# Shaping a nanobody against a DUF2442 protein

Our target is a DUF2442 domain-containing protein from Hyphomicrobiales.

Here is its sequence: MTTLDIDEGQLQVRSVDVTDDSIIFDMMDGRRIVAPLWWYPRLAKASPEQRAKGEILPFGDAVGWEDIDEYISAKALIIGGAAPGAILPAQAAE

And here is our starting binder, a nanobody: DVQLVESGGGLVQPGGSLRLSCAASGFIFSLSAMGWFRQAPGKEREFIGAITWGGGKEYYAISERGRFTISRDNSKNTLYLQMNSLRPEDTAVYYCAAQGPDGPFNFGSSYFDYWGQGTLVTVSS

In silico complex, binder last:
């Protein structure tokens, strides 16, 4: 359950980028939403070519990587939450 | 004891239409996001589309532009898939799927907890 009451129509994605450690949605309203790539095992395991194939879905508020069966909404990036099977990377965080 | 039972599959000619239904029980349907997937022989399961639990928001796969429409009737605990302009490539087993009540806002197959047995759609002359 989320306490955030966001109209999905307000969450239009302009572009998507996947880096070595992050997924980035640039939003039509100017916001940039960044989430850790490790949240999304299918993208984390994907080749750079597969990661580059993200396409914005027709309504505009989600991105799909059809070849790897991964579909991520802008709302999910804001609210947070790792996908099933996500494993926190080994601790280098000290 | 969650059950999802698809119906409405069958043999249809190219260019034809078909409406699939998915009867749901054993969970609070009105609080669950629902999805349709399909799997052709020898291929991986493929996302078709999803609909939010409130019914006000649909997501469709990029490749399914305009031919398929997802809807739900919460008073009947039923999910629908209207398929128009069918092609032989649409031949597959079609699956209804449901997320749990606290499901994520994502729609790959791994995000769905409950699955039906599927209904076969064959598009052939």
């Amino acid at each position: 359950m989320t306490t955030l009451d966001i109209d999905e129509g307000q969450l239009q994605v302009r572009s998507v980028d996947v880096t070595d450690d992050s997924i980035i949605f640039d939003m039509m309203d100017g916001r940039r939403i960044v989430a850790p790539l490790w949240w999304y095992p299918r993208l984390a395991k994907a080749s750079p070519e597969q990661r580059a194939k993200g396409e914005i879905l027709p309504f505009g508020d989600a991105v799909g990587w059809e070849d790897i069966d991964e579909y991520i909404s802008a709302k999910a990036l804001i609210i947070g939450g790792a996908a099933p099977g996500a494993i926190l990377p080994a601790q280098a965080a000290e | 004891d969650v059950q999802l039972v698809e119906s409405g599959g069958g043999l249809v000619q190219p260019g034809g239409s078909l409406r699939l239904s998915c009867a749901a029980s054993g969970f609070i349907f009105s609080l669950s996001a629902m999805g349709w997937f399909r799997q052709a022989p020898g291929k991986e399961r493929e996302f078709i589309g999803a609909i939010t639990w409130g019914g006000g928001k649909e997501y469709y796969a990029i490749s399914e532009r305009g031919r398929f429409t997802i809807s739900r009737d919460n008073s009947k605990n039923t999910l629908y898939l209207q398929m128009n302009s069918l092609r032989p490539e649409d031949t597959a087993v079609y699956y209804c799927a449901a997320q749990g009540p606290d499901g994520p806002f994502n729609f790959g197959s791994s995000y769905f907890d409950y699955w039906g047995q599927g209904t076969l759609v064959t598009v052939s002359s």

The site centres on a target strand running from D69 to S73, with helical K75 and A76 just beyond it and loop residues D61, A83 and P84 nearby. The nanobody lays its CDR3 loop along that strand, supported by CDR2 and the framework.

Every structure and outcome here is computed, so a prediction, not an experiment, decides each verdict. Each trial makes substitutions in the best binder so far, which we call the template.

## Trial 1

It would seem that F to E at position 105 and Y to V at position 111 leave predicted affinity far lower. In the template's CDR3, F105 rests against target K75, A76 and I79, while Y111 hydrogen-bonds to target E70 and covers A83 and P84. The variant cannot be placed reliably, and losing either ring could be responsible.

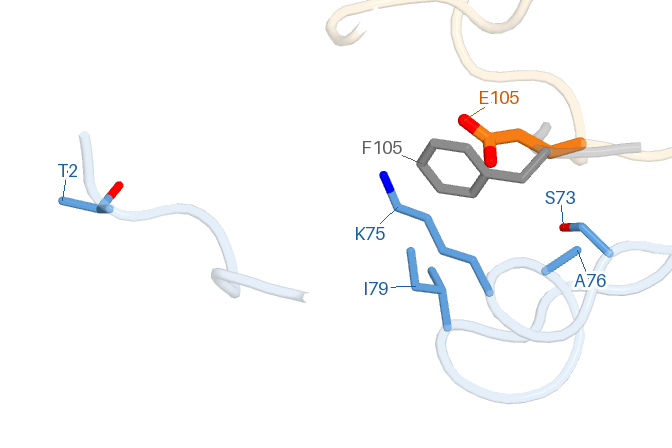
F to E at position 105 near target K75, A76 and I79, with the old side chain gray, the new orange and target residues blue. Only one of the repeated predictions is pictured each time, with dashes for its possible hydrogen bonds; a bond that most other predictions lack is treated as absent in the text.

## Trial 2

Changing F to K at position 105, G to Y at position 108 and S to E at position 110 leaves a much weaker predicted binder. No dependable complex emerges. The lysine might repel target K75, or the tyrosine might crowd the strand that glycine only brushes.

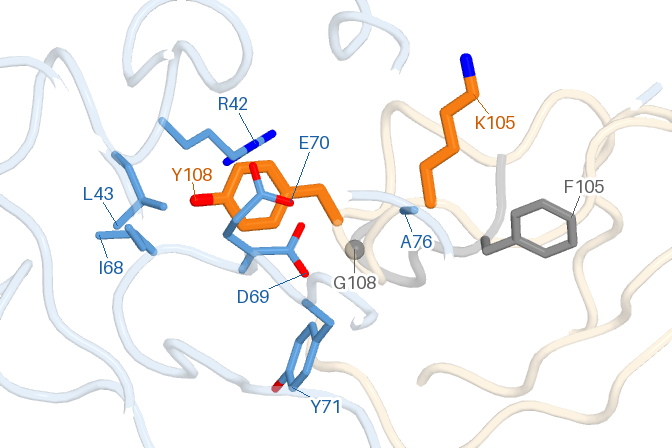
G to Y at position 108 and F to K at position 105, overlaid on the template's pose near target D69, Y71 and A76.

## Trial 3

Our summary for G to D at position 55 and F to D at position 105: a predicted improvement. Binder D105 keeps the backbone hydrogen bond to target S73 and trades packing for a salt bridge with K75. In CDR2, D55 lands near the like-charged target E8, so the bridge seems the likelier benefit, though we cannot separate them. Both enter the template.

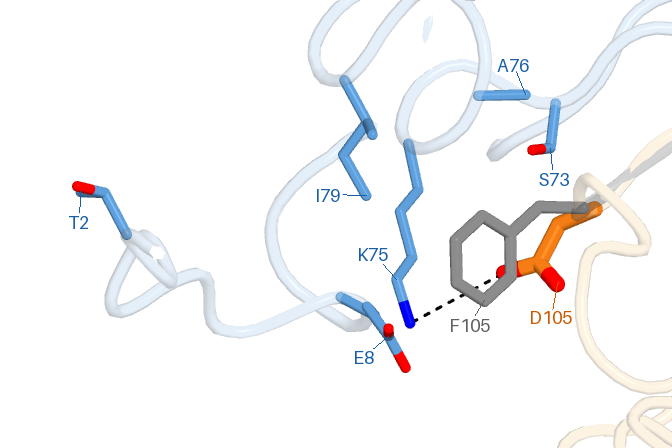
F to D at position 105, beside target S73 and K75.

## Trial 4

With E to V at position 58 and D to W at position 105, computed affinity decreases relative to the template. Either residue at binder position 58 only grazes target F59. Tryptophan restores packing against target K75, A76 and I79 but gives up the salt bridge, suggesting that charge is worth more here than bulk.

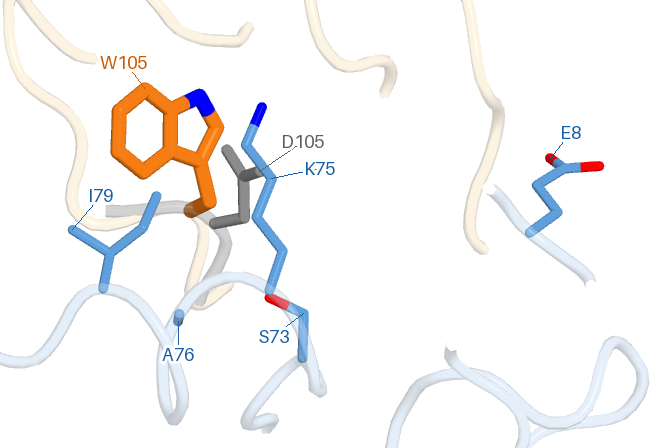
D to W at position 105, beside target K75, A76 and I79.

## Trial 5

With F to M at position 107, S to K at position 110 and Y to R at position 111, this binder is predicted to grip far worse. Its placement becomes uncertain. We remove rings that lie against target Y71 and P84, and add positive charge near target R42; either could hurt.

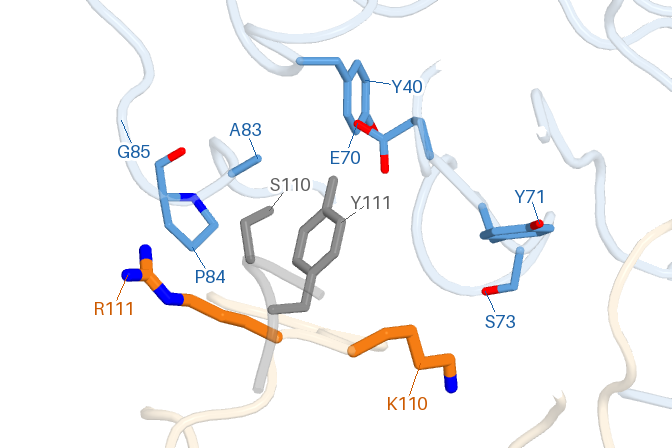
Y to R at position 111 and S to K at position 110, overlaid on the template's pose near target E70 and P84.

## Trial 6

It would seem that S to A at position 109 and Y to F at position 111 leave modelled affinity much lower. The original residues hydrogen-bond to target D69 and E70, respectively. Removing just two hydroxyls leaves no trustworthy complex, which suggests that at least one of them matters.

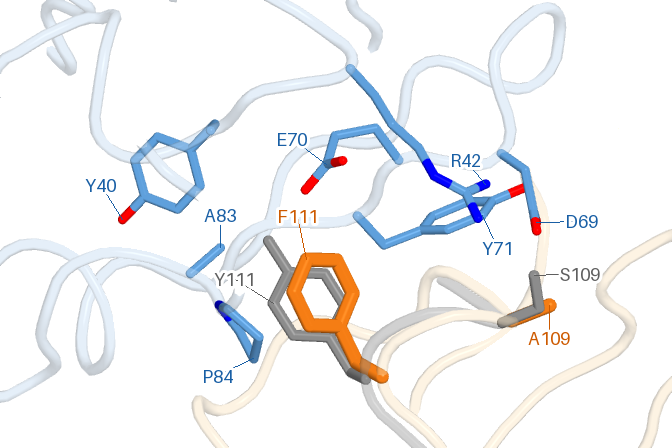
Y to F at position 111 and S to A at position 109, near target D69 and E70.

## Trial 7

Changing N to F at position 106 and Y to S at position 111 leaves a far weaker binder in the prediction. Template N106 touches target I72 and hydrogen-bonds to the backbone of S73. A phenylalanine side chain cannot make that bond, and serine lacks tyrosine's reach, but without a reliable structure these remain guesses at the cause.

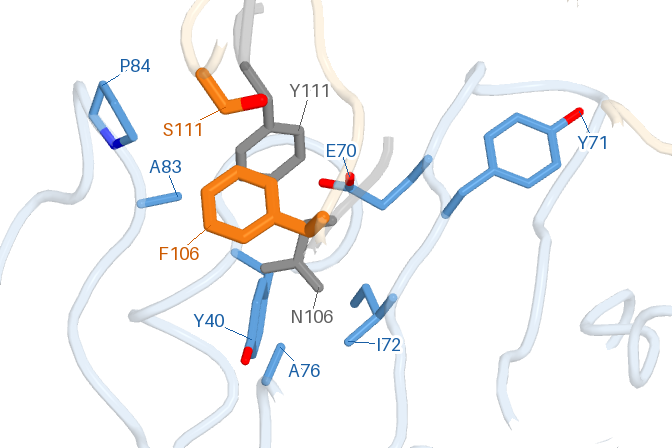
N to F at position 106 and Y to S at position 111, near target E70 and I72.

## Trial 8

Our summary for K to N at position 57 and Y to R at position 111: a large predicted setback. Neutral asparagine cannot reproduce the salt bridge from binder K57 to target D61. Arginine might in principle pair with target E70, yet no convincing arrangement appears.

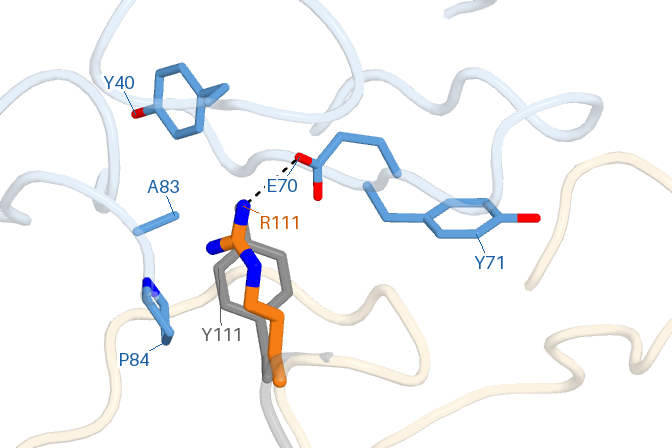
Y to R at position 111, near target E70, A83 and P84.

## Trial 9

With K to R at position 57 and S to Y at position 110, computed affinity increases relative to the template. Binder R57 keeps the bridge to target D61 and reaches E8. Where serine hardly meets the target, Y110 lies against its P41, R42, E70, A83 and P84 and hydrogen-bonds to E70. Filling that space plausibly helps, although the substitutions arrive together. We carry both forward.

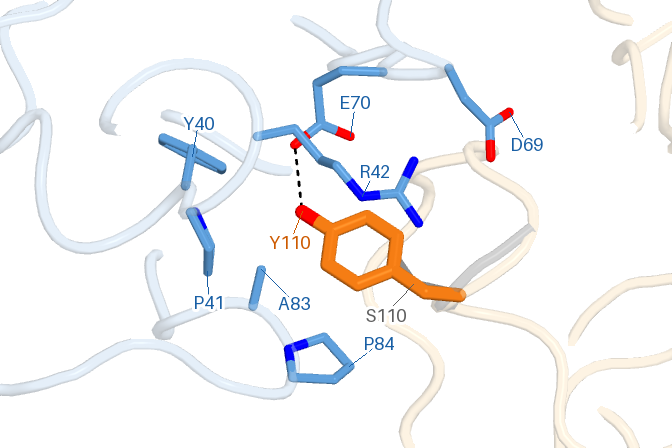
S to Y at position 110, among target P41, R42, E70 and P84.

## Trial 10

With R to L at position 57 and Y to N at position 59, the expected grip is far worse. CDR2 gives up both the charge facing target D61 and the ring resting on target A62 and S73. The complex is too uncertain to tell us which loss matters more.

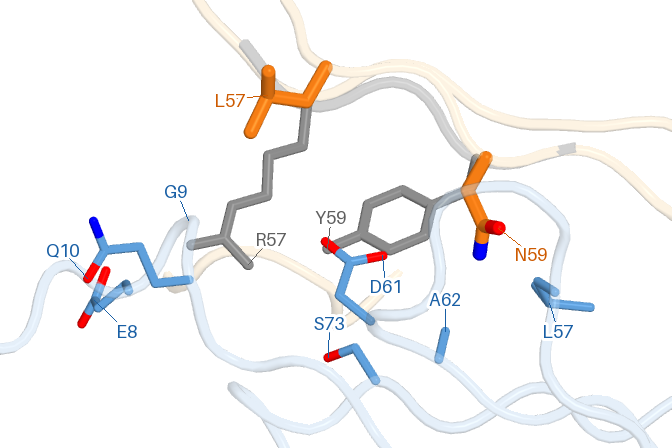
R to L at position 57 and Y to N at position 59, overlaid on the template's pose near target D61 and A62.

## Trial 11

It would seem that R to F at position 57, G to F at position 108 and Y to T at position 111 leave predicted affinity far lower. We get no credible placement. Possible causes include crowding at the strand and losing partners for target D61 and E70.

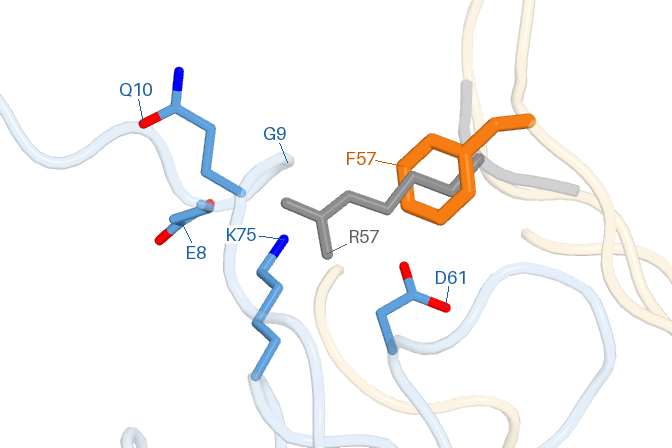
R to F at position 57, overlaid on the template's pose near target E8 and D61.

## Trial 12

Changing R to F at position 57 and D to P at position 105 leaves a much weaker modelled binder. Both new residues touch the target, but the salt bridges to its D61 and K75 disappear. So does a bridge that binder D55 makes to K75 in the current template. Packing apparently cannot replace these charge pairs.

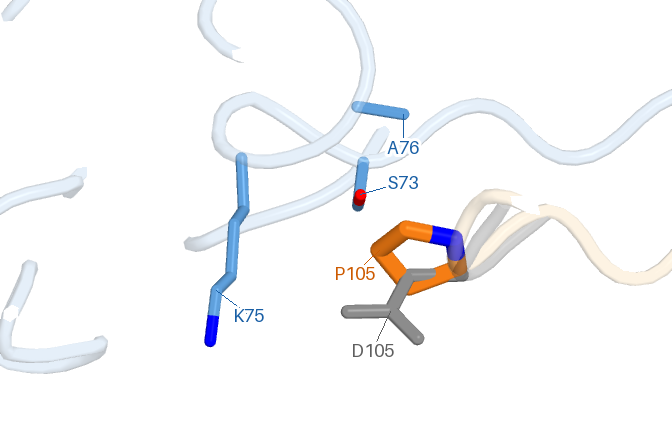
D to P at position 105, beside target S73, K75 and A76.

## Trial 13

Our summary for I to T at position 28, S to Y at position 32 and N to Y at position 106: a major predicted setback. Neither CDR1 position makes lasting contact. Binder Y106 gains packing and hydrogen bonds to target Y40 and G81, but drops the bond to S73, while binder D105 loses its bridge to target K75. The new contacts may displace more useful ones.

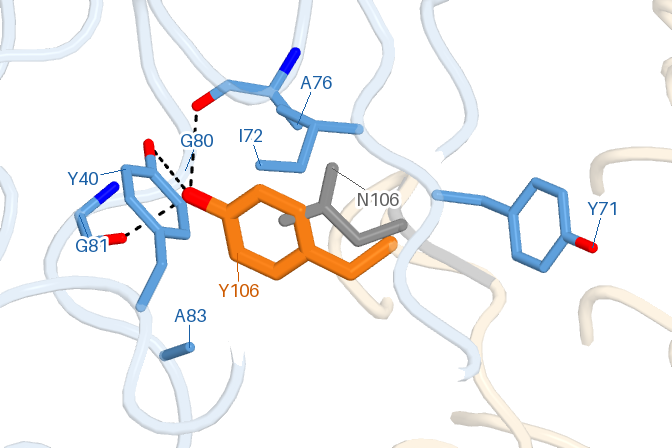
N to Y at position 106, among target Y40, I72 and G81.

## Trial 14

With D to Y at position 55 and Y to L at position 110, computed affinity falls sharply relative to the template. Binder Y55 finds nothing to replace the bridge to target K75. Leucine still touches target R42 and P84, but covers less of the patch and cannot hydrogen-bond to E70. Both losses may contribute.

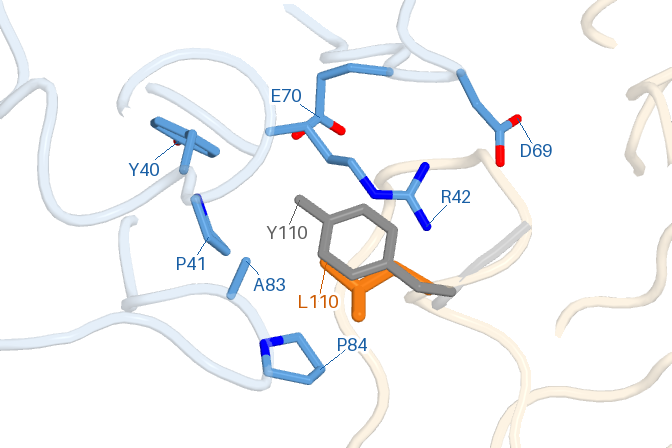
Y to L at position 110, near target R42, E70 and P84.

## Trial 15

With G to A at position 108 and Y to V at position 110, this binder is predicted to grip much worse. Its position on the target is unresolved. Valine lacks tyrosine's length and hydroxyl, and even alanine might restrict a loop shape that glycine allows.

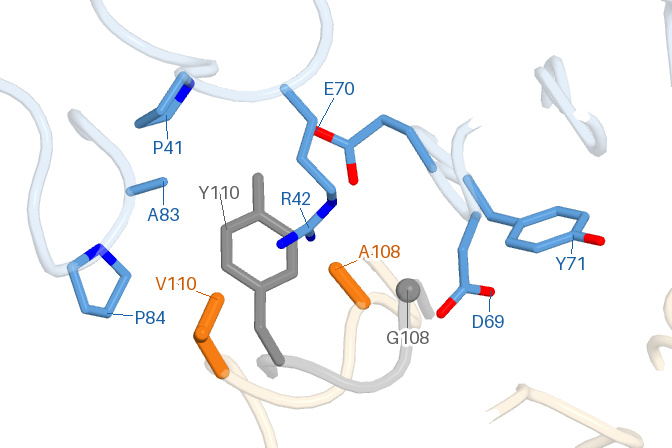
Y to V at position 110 and G to A at position 108, near target R42, E70 and Y71.

## Trial 16

It would seem that Y to N at position 59, N to L at position 106 and F to I at position 107 leave predicted affinity lower. The nanobody shifts. Its L106 and I107 still pack, but the hydrogen bonds from those positions to the target backbone at S73 and Y71 vanish. New bonds elsewhere apparently do not compensate.

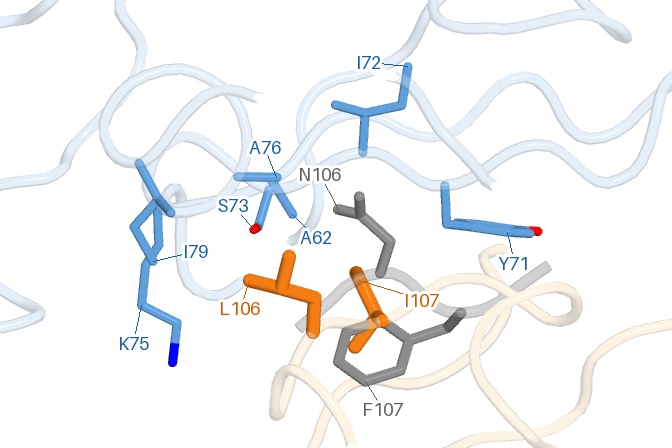
N to L at position 106 and F to I at position 107 near target Y71 and S73, with the old binder overlaid on the new pose.

## Trial 17

Changing A to S at position 33, G to E at position 54 and G to P at position 100 leaves a stronger predicted binder. In CDR2, E54 adds a salt bridge to target K75, although some packing elsewhere is lost. Binder S33 and P100 make no lasting target contact, but proline might stiffen CDR3. We cannot apportion the credit, and all three join the template.

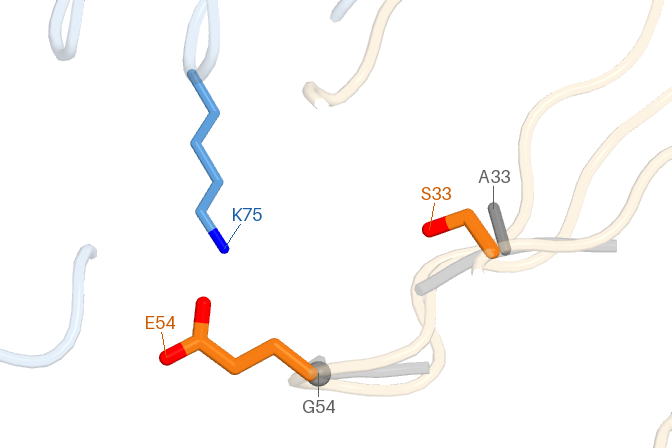
G to E at position 54 and A to S at position 33, with target K75.

## Trial 18

Our summary for Y to N at position 59 and F to I at position 107: a large predicted setback. Again the nanobody shifts, this time with its N106 retained. Binder N59 hydrogen-bonds to target D61 but no longer covers A62 and S73, and binder I107 touches target Y71 without the backbone pairing. One or both rings may help hold the alignment.

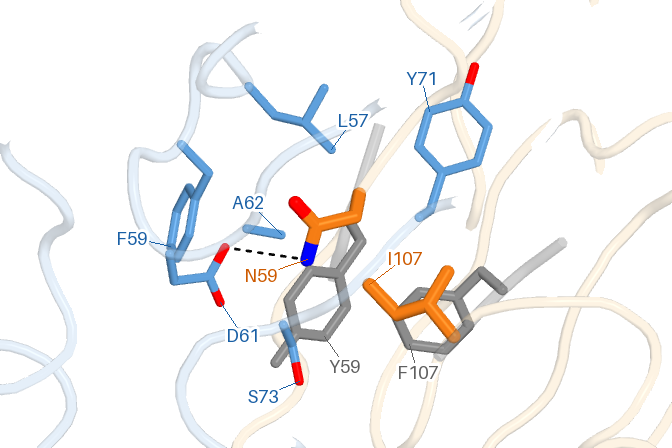
Y to N at position 59 and F to I at position 107, near target D61, A62 and Y71.

## Trial 19

With D to L at position 105 and Y to D at position 110, computed affinity drops far below the template's. Binder D110 gains a salt bridge to target R42, but forfeits tyrosine's broad packing and its bond to E70. Leucine also loses the bridge to target K75. The new charge pair seems poor compensation.

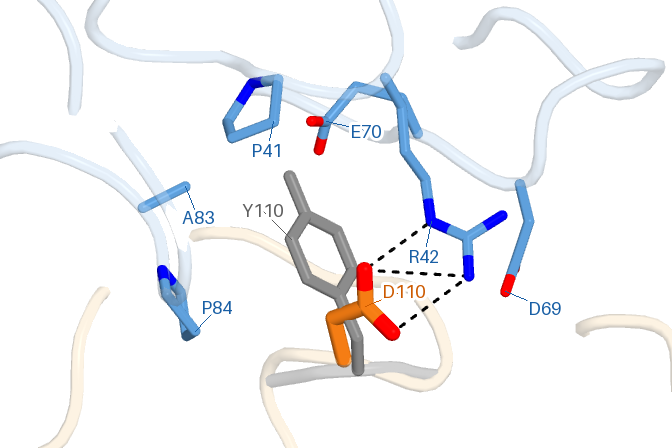
Y to D at position 110, near target R42, E70 and P84.

## What the predictions favor

Our best design comes from trial 17, includes the substitutions from trials 3 and 9, and is predicted to bind far better than the start.

Here is its sequence: DVQLVESGGGLVQPGGSLRLSCAASGFIFSLSSMGWFRQAPGKEREFIGAITWEDGREYYAISERGRFTISRDNSKNTLYLQMNSLRPEDTAVYYCAAQPPDGPDNFGSYYFDYWGQGTLVTVSS

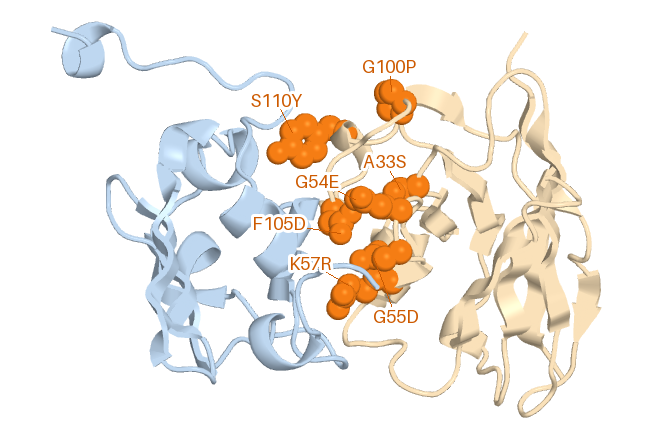
The final complex, with the target pale blue, the binder pale orange and side chains that differ from the start as orange spheres.

So what does this target want? Because substitutions always come in groups, our reading of each position is an inference. Along the target strand, the predictions favor a CDR3 that preserves its hydrogen bonds: binder N106 to target S73, F107 to Y71 through the backbone, and S109 to D69. They also favor tyrosines at binder positions 110 and 111, whose hydroxyls can meet target E70 while their rings cover A83 and P84.

Around that core, they favor complementary charges, with acids at binder positions 54, 55 and 105 around target K75 and a positive residue at 57 facing target D61. Binder Y59 and framework residues F47 and I62 supply further packing.

Avoid replacing binder Y111, enlarging G108, shrinking Y110, or trading salt bridges and backbone hydrogen bonds for hydrophobic contact alone.